# Editing a minibinder against S-adenosylmethionine decarboxylase proenzyme

The target is a bacterial S-adenosylmethionine decarboxylase proenzyme.

Target sequence: MKNYGKELILDLHDCDPSTFTRKSIKEFFKELCELIDMEREKLVWRDYKGLPKEYAIAPPHLKGISAVQFIKTSNITVHTLEELKRIYINIFSCKTFKESDVWEFAKKWFKGTIVNFAVVNRT

Starting binder sequence: SIKATQTDLDQLQGILENTARQNGVDPGELERAKEEMRQVVRETGDLSALMDLFVRHAQEFRAQQ

Here is the predicted structure of the unmutated complex.
Amino acid sequence: MKNYGKELILDLHDCDPSTFTRKSIKEFFKELCELIDMEREKLVWRDYKGLPKEYAIAPPHLKGISAVQFIKTSNITVHTLEELKRIYINIFSCKTFKESDVWEFAKKWFKGTIVNFAVVNRT
Amino acid sequence: SIKATQTDLDQLQGILENTARQNGVDPGELERAKEEMRQVVRETGDLSALMDLFVRHAQEFRAQQ
């Protein structure tokens, strides 16, 4: 029985937190989707934009940006933590893609070390 | 094709070691997997081939839970 698709999970530590901005993340989604040939749709943000008081008191494990890039074949998510210098990335697609391309691209973009990397088949 | 570096191999082996520990994998099985990873790099130098092998072993280790 053929799987519906797969989900790539990657965790990066020791990243450059200057890359944890809406501008950088939007460009990351654009370039990633061109690299792995995915068609982008709606992009949705959850962060502290317009909430400076909440941002100021946010603890390190909550101080960051979450985003969902919808694609024709499912979705891509990121979750950054600027004080911890970490990003958590999920790529779920029924269209095949090369994990090795993502490995190289994500490391270069966020200037971090991949400490977790997993593929889960989706049935 | 993207070439596998020694840094790539070290990082992937570290992730596999952590996966094995989390799932109670036999140390001998882990060492055999790591040697297969070294061998595919010696034979091909190809990151995609190394990654395919890594994904297979990591999935097998998680299935032992």
């Amino acid at each position: 029985m053929k799987n519906y698709g797969k989900e790539l999970i990657l965790d990066l530590h020791d990243c450059d937190p200057s890359t944890f901005t809406r501008k950088s993340i939007k460009e990351f989604f654009k370039e990633l989707c061109e690299l792995i040939d995915m068609e982008r749709e709606k992009l949705v943000w959850r962060d502290y934009k317009g909430l400076p008081k909440e941002y100021a008191i946010a603890p390190p494990h909550l101080k960051g940006i979450s985003a969902v890039q919808f694609i024709k074949t499912s979705n891509i998510t990121v979750h950054t933590l600027e004080e911890l210098k970490r990003i958590y990335i999920n790529i779920f697609s029924c269209k095949t893609f090369k994990e090795s391309d993502v490995w190289e691209f994500a490391k270069k973009w966020f200037k971090g070390t991949i400490v977790n990397f997993a593929v889960v088949n989706r049935t | 094709s993207i070439k596998a570096t020694q840094t790539d191999l070290d990082q992937l082996q570290g992730i596999l070691e952590n996966t094995a520990r989390q799932n109670g994998v036999d140390p001998g099985e882990l060492e055999r997997a790591k040697e297969e990873m070294r061998q595919v790099v010696r034979e091909t130098g190809d990151l995609s081939a190394l990654m395919d092998l890594f994904v297979r072993h990591a999935q097998e280790f998680r299935a032992q839970q």

All structures and binding effects described here are predicted by computation; none has been measured in a laboratory.

1. The first candidate changes arginine 62 to isoleucine in the binder's third helix, and is predicted to weaken binding greatly. Arg62 only grazes the target's Phe117 and Ala118, and isoleucine makes no lasting contact. So small a loss does not explain so large an effect. The starting design stays in place.

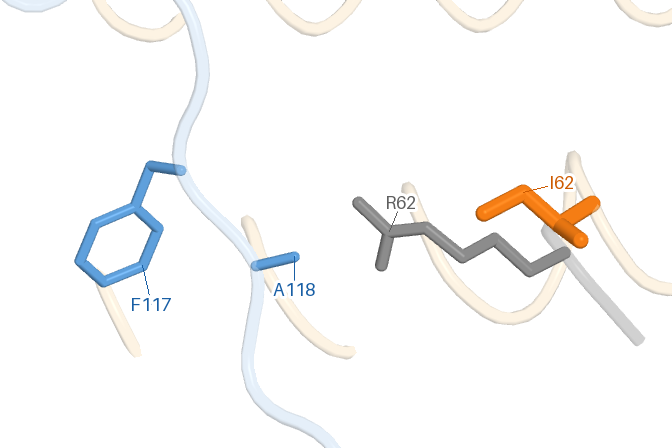
Arginine 62 to isoleucine, with the old side chain in gray, the new one in orange, and the target's Phe117 and Ala118 in blue. Dashes in these pictures mark polar contacts in a single prediction; the text counts only contacts that most of the models share.

2. Changing aspartate 8 to leucine, in the binder's first helix, gives a candidate that underperforms badly in silico. Asp8 hydrogen-bonds to the target's Trp103 and forms a salt bridge with its Lys107, although it also lies near the like-charged Glu104. With leucine, the binder cannot be placed reliably on the target. The polar bonds probably matter more than any relief from repulsion, and Asp8 stays.

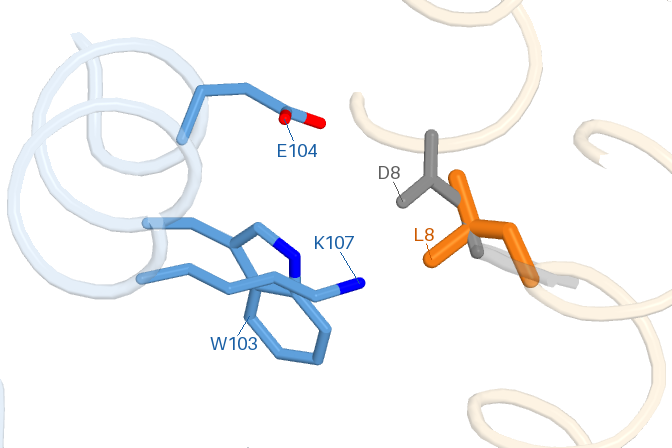
Aspartate 8 to leucine, beside the target's Trp103, Glu104 and Lys107.

3. Editing isoleucine 15 to valine in the first helix leaves predicted binding about the same. Ile15 rests against the target's Trp103, Val115 and Asn116; valine, one carbon smaller, keeps Val115 and Asn116. Elsewhere, binder Ile2 gains contact with target Asp101, binder Asp52 is no longer near the like-charged target Glu99, and binder Gln59 loses its hydrogen bond to the backbone of target Val119. These shifts may cancel, and the edit is not kept.

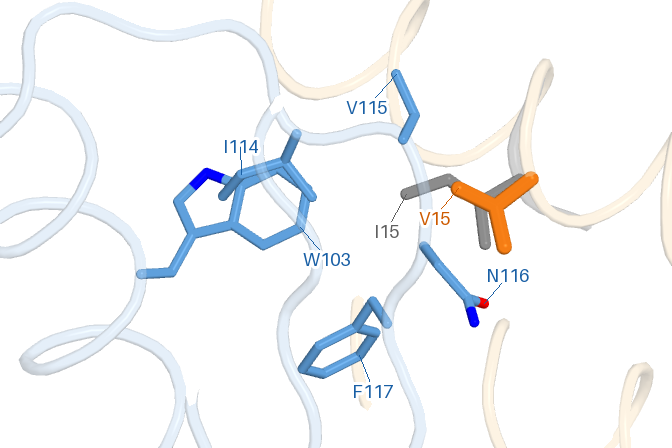
Isoleucine 15 to valine, with the target's Trp103 and Ile114 through Phe117.

4. This candidate combines aspartate 8 to asparagine with two third-helix edits, serine 48 to asparagine and glutamine 59 to methionine, and is predicted to weaken binding sharply. Asn8 hydrogen-bonds to target Glu104 but gives up the bonds to Trp103 and Lys107. Asn48 only brushes the target, and Met59 loses the hydrogen bond to the target's Val119 backbone. The missing polar bonds are a plausible cause, though the edits cannot be judged separately. None is kept.

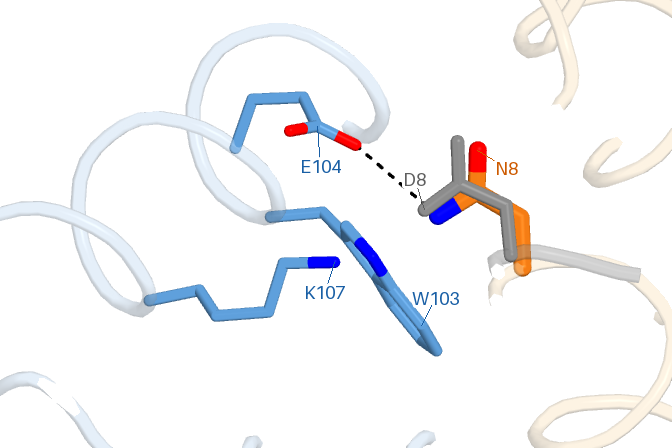
Aspartate 8 to asparagine, near the target's Trp103, Glu104 and Lys107.

5. With valine 55 to phenylalanine in the third helix, the binder underperforms in silico by a wide margin. Valine touches the target's Val119, while the ring also spreads over Glu99, Phe117 and Ala118. More contact need not mean a better fit: a rigid, bulky ring may crowd this part of the target. The starting design remains the best design so far.

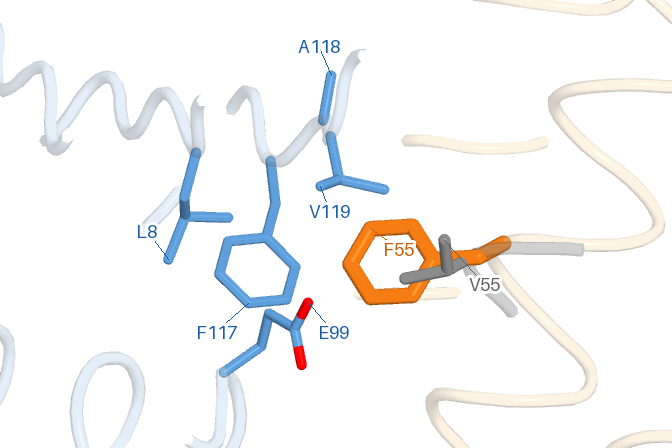
Valine 55 to phenylalanine, with target residues including Glu99, Phe117, Ala118 and Val119.

6. Together, aspartate 8 to methionine, serine 48 to glutamine and arginine 62 to tryptophan are predicted to weaken binding severely. No dependable bound arrangement emerges. Ser48 and Arg62 make only glancing contacts, whereas Asp8 bonds to the target's Trp103 and Lys107. Losing the aspartate could be enough, as candidate 2 suggests, but the other edits may contribute. All are dropped.

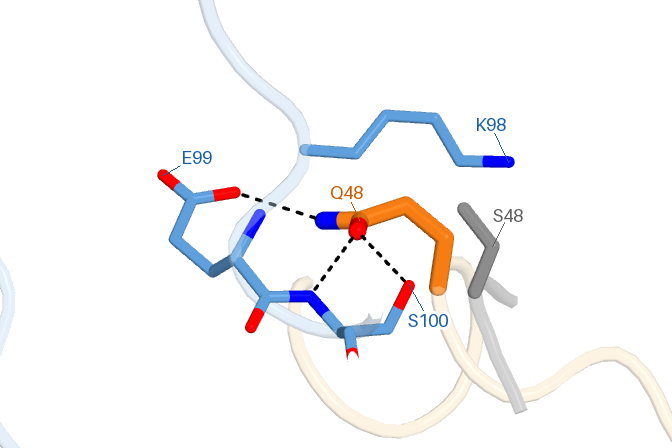
Serine 48 to glutamine, beside the target's Lys98, Glu99 and Ser100.

7. The edit of isoleucine 15 to methionine underperforms in silico. Methionine lies along the target strand from Ile114 to Phe117 but loses isoleucine's contact with Trp103. Binder Gln11 also leaves that tryptophan, and binder Gln59 loses its hydrogen bond to the target backbone. The longer side chain may nudge the binder out of position, and Ile15 is retained.

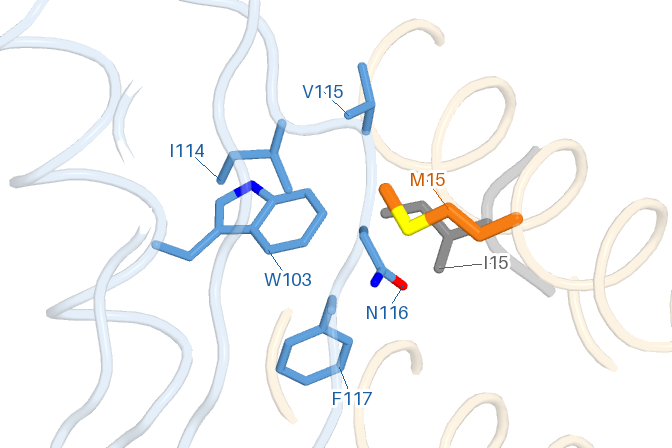
Isoleucine 15 to methionine, with the target's Trp103 and Ile114 through Phe117.

8. Changing glutamine 11 to glutamate in the first helix is predicted to strengthen binding. Glutamate keeps glutamine's contact with the target's Trp103, adds one with Thr113, and forms a salt bridge with Lys107. Binder Ile2 now reaches target Ser100 and Asp101, and binder Asp8 no longer sits near target Glu104. The likely benefit is a negative charge beside the lysine with almost no change in shape. This candidate becomes the best design so far.

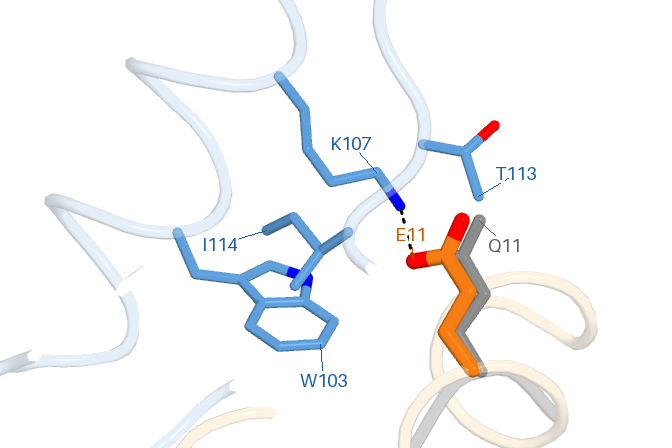
Glutamine 11 to glutamate, with the target's Trp103, Lys107, Thr113 and Ile114.

9. Isoleucine 15 to methionine, now made with Glu11 present, underperforms the best design so far heavily in silico. Isoleucine here contacts the target's Val115, Asn116 and Phe117. Methionine adds Trp103 and Ile114, but binder Glu11 loses its own contact with Trp103. As in candidate 7, the longer side chain seems to gain ground at a neighbour's expense, and it is discarded.

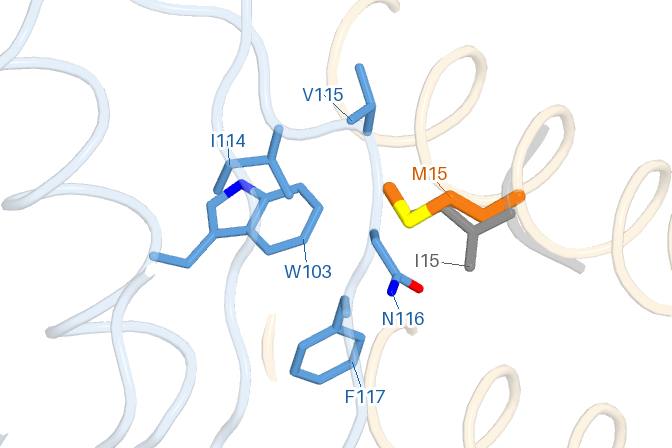
Isoleucine 15 to methionine, beside the target's Trp103, Ile114, Val115, Asn116 and Phe117.

10. At the same position, isoleucine 15 to phenylalanine is predicted to weaken binding greatly. Isoleucine's fit against target Val115, Asn116 and Phe117 gives way to a complex too uncertain to interpret. Taken with valine and methionine, this suggests a site suited to a compact side chain that branches close to the backbone. Ile15 stays.

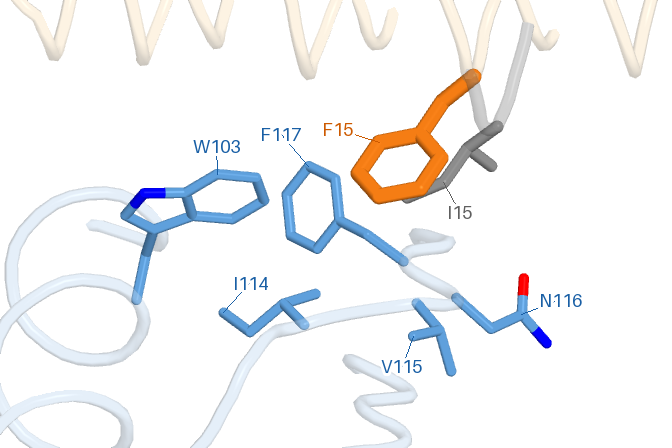
Isoleucine 15 to phenylalanine, with the target's Trp103 and Ile114 through Phe117.

11. A candidate carrying aspartate 8 to valine strongly underperforms in silico. Valine's side chain can neither hydrogen-bond to the target's Trp103 nor pair with Lys107, and the binder finds no convincing placement. Since leucine behaves the same way, the trouble probably lies in losing the carboxylate more than in the size of its replacement. The edit is set aside.

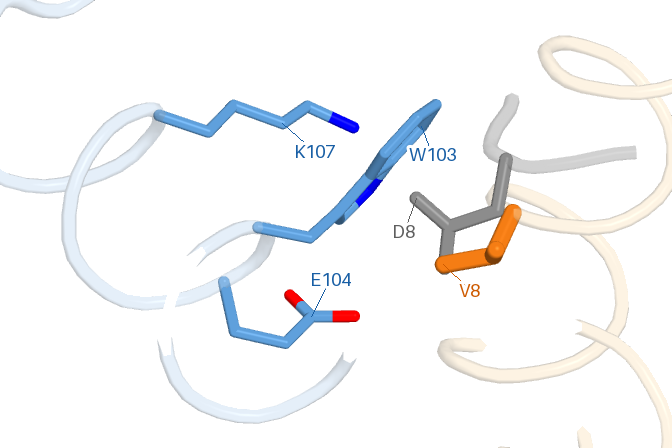
Aspartate 8 to valine, near the target's Trp103, Glu104 and Lys107.

12. Glutamate 11 to tryptophan, isoleucine 15 to leucine and, in the third helix, phenylalanine 54 to tryptophan are jointly predicted to weaken binding drastically. The edits remove Glu11's salt bridge to target Lys107, reshape the side chain facing target Val115 and Asn116, and enlarge the ring that meets target Phe117. The new contacts cannot be modelled reliably. Lost charge and added bulk may both matter, and none of the edits is kept.

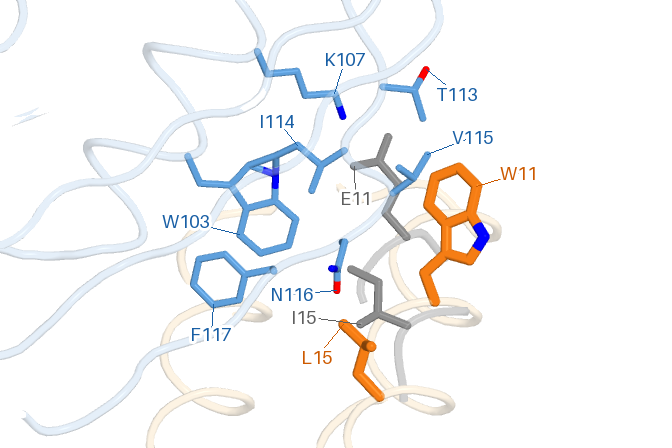
Glutamate 11 to tryptophan and isoleucine 15 to leucine, with the target's Trp103, Lys107 and Thr113 through Phe117.

13. Combining threonine 19 to isoleucine in the first helix with methionine 51 to alanine and arginine 56 to glutamine in the third, this candidate underperforms severely in silico. Its position on the target is unresolved. Thr19 and Arg56 have no stable target contacts to lose, but Met51 lies against the target's Glu99, Ser100, Trp103 and Phe117. Alanine may leave a hollow there, although that edit is not tested alone. The best design so far is unchanged.

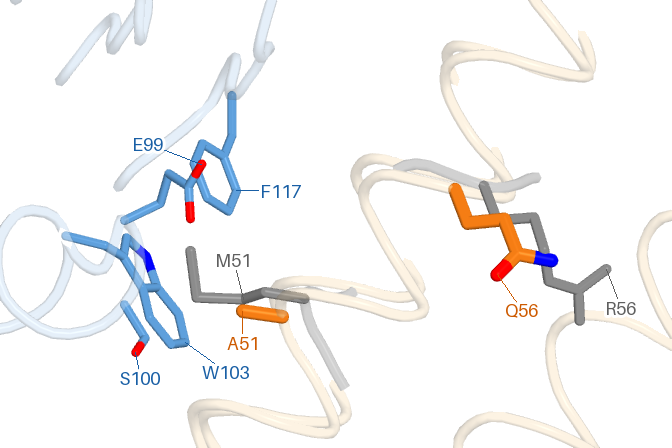
Methionine 51 to alanine and arginine 56 to glutamine, with the target's Glu99, Ser100, Trp103 and Phe117.

14. The edit of valine 55 to glutamine outperforms the best design so far in silico. Both side chains contact the target's Phe117 and Val119. Elsewhere, binder Asp8 settles against target Trp103, binder Ser48 gains a hydrogen bond to target Ser100, and binder Asp52 is no longer close to target Glu99. A slender, flexible, neutral side chain may let the helix seat better than either valine or phenylalanine does. Gln55 is carried forward with Glu11.

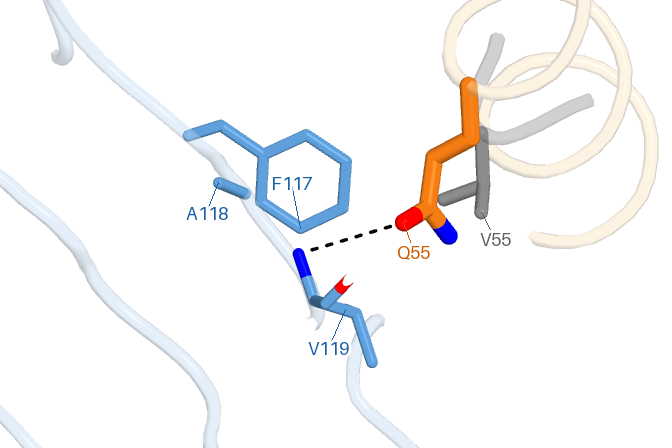
Valine 55 to glutamine, beside the target's Phe117, Ala118 and Val119.

15. Changing threonine 7 to serine in the first helix makes no appreciable difference in silico. Threonine only skims the target's Lys107, whereas serine hydrogen-bonds to it. Binder Glu11 gains a hydrogen bond to the backbone of target Ile114, and binder Leu47 reaches target Glu104, but binder Asp8 is again near that glutamate's negative charge. Repulsion may offset the gains, and Thr7 stays.

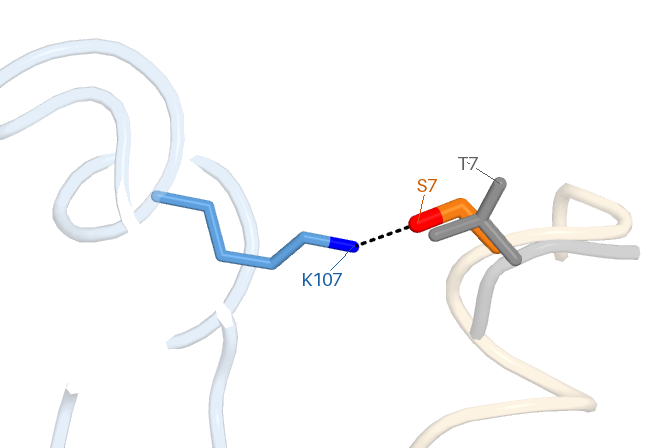
Threonine 7 to serine, next to the target's Lys107.

16. Glutamate 11 to aspartate and glutamine 13 to leucine in the first helix, together with glutamine 55 to arginine, are predicted to weaken binding. The shorter Asp11 keeps target Trp103 and the salt bridge to Lys107 but loses Thr113. Position 13 stays clear of the target before and after. Arg55 keeps target Phe117 and Val119 and adds a salt bridge with Glu99, while binder Asp8 again nears target Glu104. No single edit can be blamed, but an extra salt bridge evidently does not guarantee a predicted gain. All three are dropped.

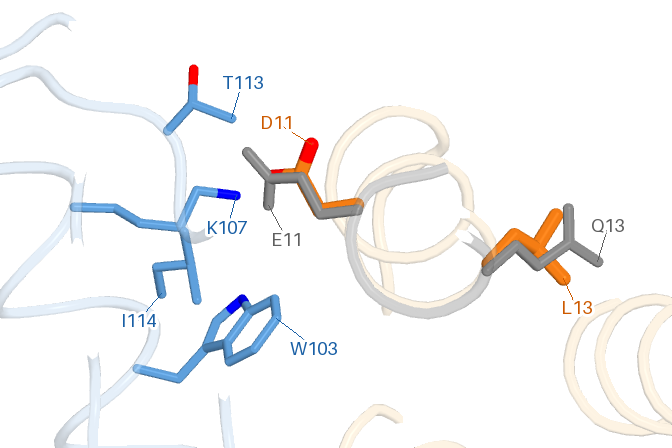
Glutamate 11 to aspartate and glutamine 13 to leucine, with the target's Trp103, Lys107, Thr113 and Ile114.

17. With glycine 14 to arginine and threonine 19 to isoleucine in the first helix, plus methionine 51 to leucine, the candidate outperforms the best design so far in silico. Positions 14 and 19 make no persistent target contact in either form. Leu51 meets the same target residues as methionine (Glu99, Ser100, Trp103 and Phe117), and binder Leu12 loses a contact with target Phe117. The contacts do not explain the gain. Replacing glycine may steady the helix, or leucine may fill its site with less flexibility, but neither idea is tested alone. All three edits are kept.

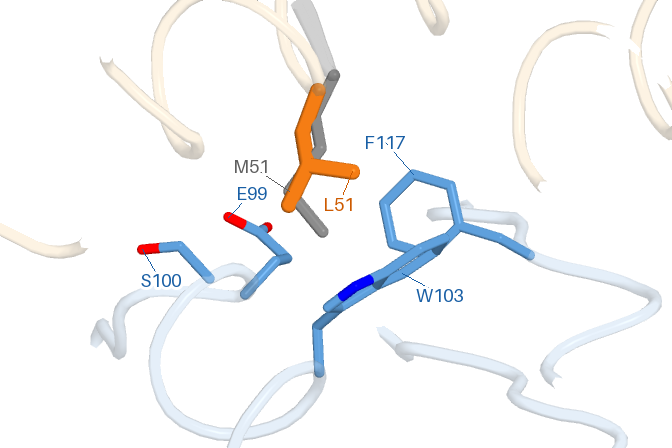
Methionine 51 to leucine, with the target's Glu99, Ser100, Trp103 and Phe117.

18. Glutamate 11 to threonine and leucine 12 to tryptophan in the first helix, with leucine 47 to histidine in the third, are predicted to weaken binding greatly. All three original residues touch the target's Trp103, and Glu11 also pairs with its Lys107. The edited binder has no trustworthy bound position, perhaps because charge, size and polarity all change around that tryptophan at once. The edits are not kept.

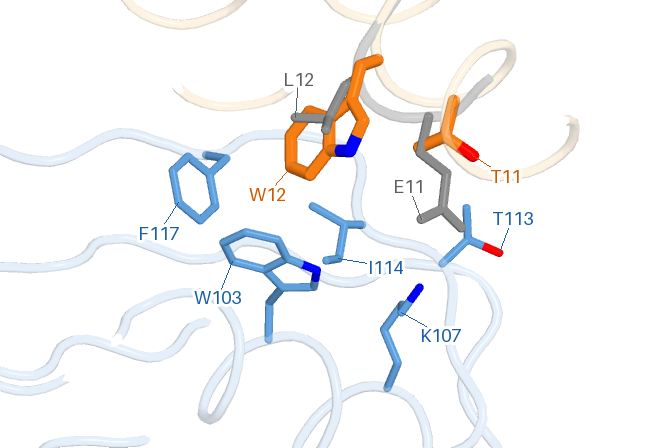
Glutamate 11 to threonine and leucine 12 to tryptophan, with the target's Trp103, Lys107, Thr113, Ile114 and Phe117.

The best design overall is candidate 17, which far outperforms the starting design in silico and has a confidently predicted interface. It carries glutamine 11 to glutamate, glycine 14 to arginine, threonine 19 to isoleucine, methionine 51 to leucine and valine 55 to glutamine.

Final binder sequence: SIKATQTDLDELQRILENIARQNGVDPGELERAKEEMRQVVRETGDLSALLDLFQRHAQEFRAQQ

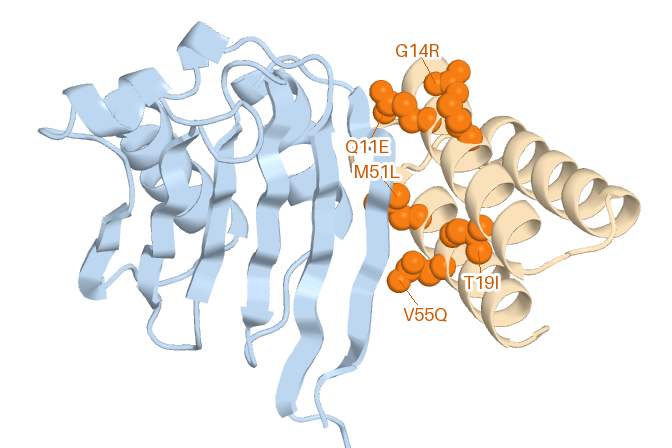
The whole final complex, with the target in pale blue, the binder in pale orange, and side chains that differ from the start as orange spheres.

Against this target, the predictions favor a binder that covers Trp103 and Phe117 with nonpolar side chains and offers negative charge to Lys107. On the binder's first helix, that charge comes from aspartate at position 8, which also hydrogen-bonds to target Trp103, and glutamate at position 11, which also reaches target Thr113. Position 15 suits a compact, branched side chain against the target strand: isoleucine, or valine with little predicted change.

The binder's Leu12, Leu47 and Leu51 surround target Trp103, while its Leu51 and Phe54 meet target Phe117. Support for these positions comes from modelled contacts and combined edits, so their individual preferences are less certain. At binder position 55, the predictions favor glutamine, which in the final design lies against target Phe117 and Val119 and hydrogen-bonds to the Val119 backbone.

The predictions disfavor nonpolar replacements for the binder's Asp8, methionine or phenylalanine at position 15, and phenylalanine at position 55. They also favor keeping arginine over isoleucine at position 62, despite its faint contact. Above all, they favor preserving the fit around the target's Trp103 and Lys107 over adding bulk to touch more of its surface.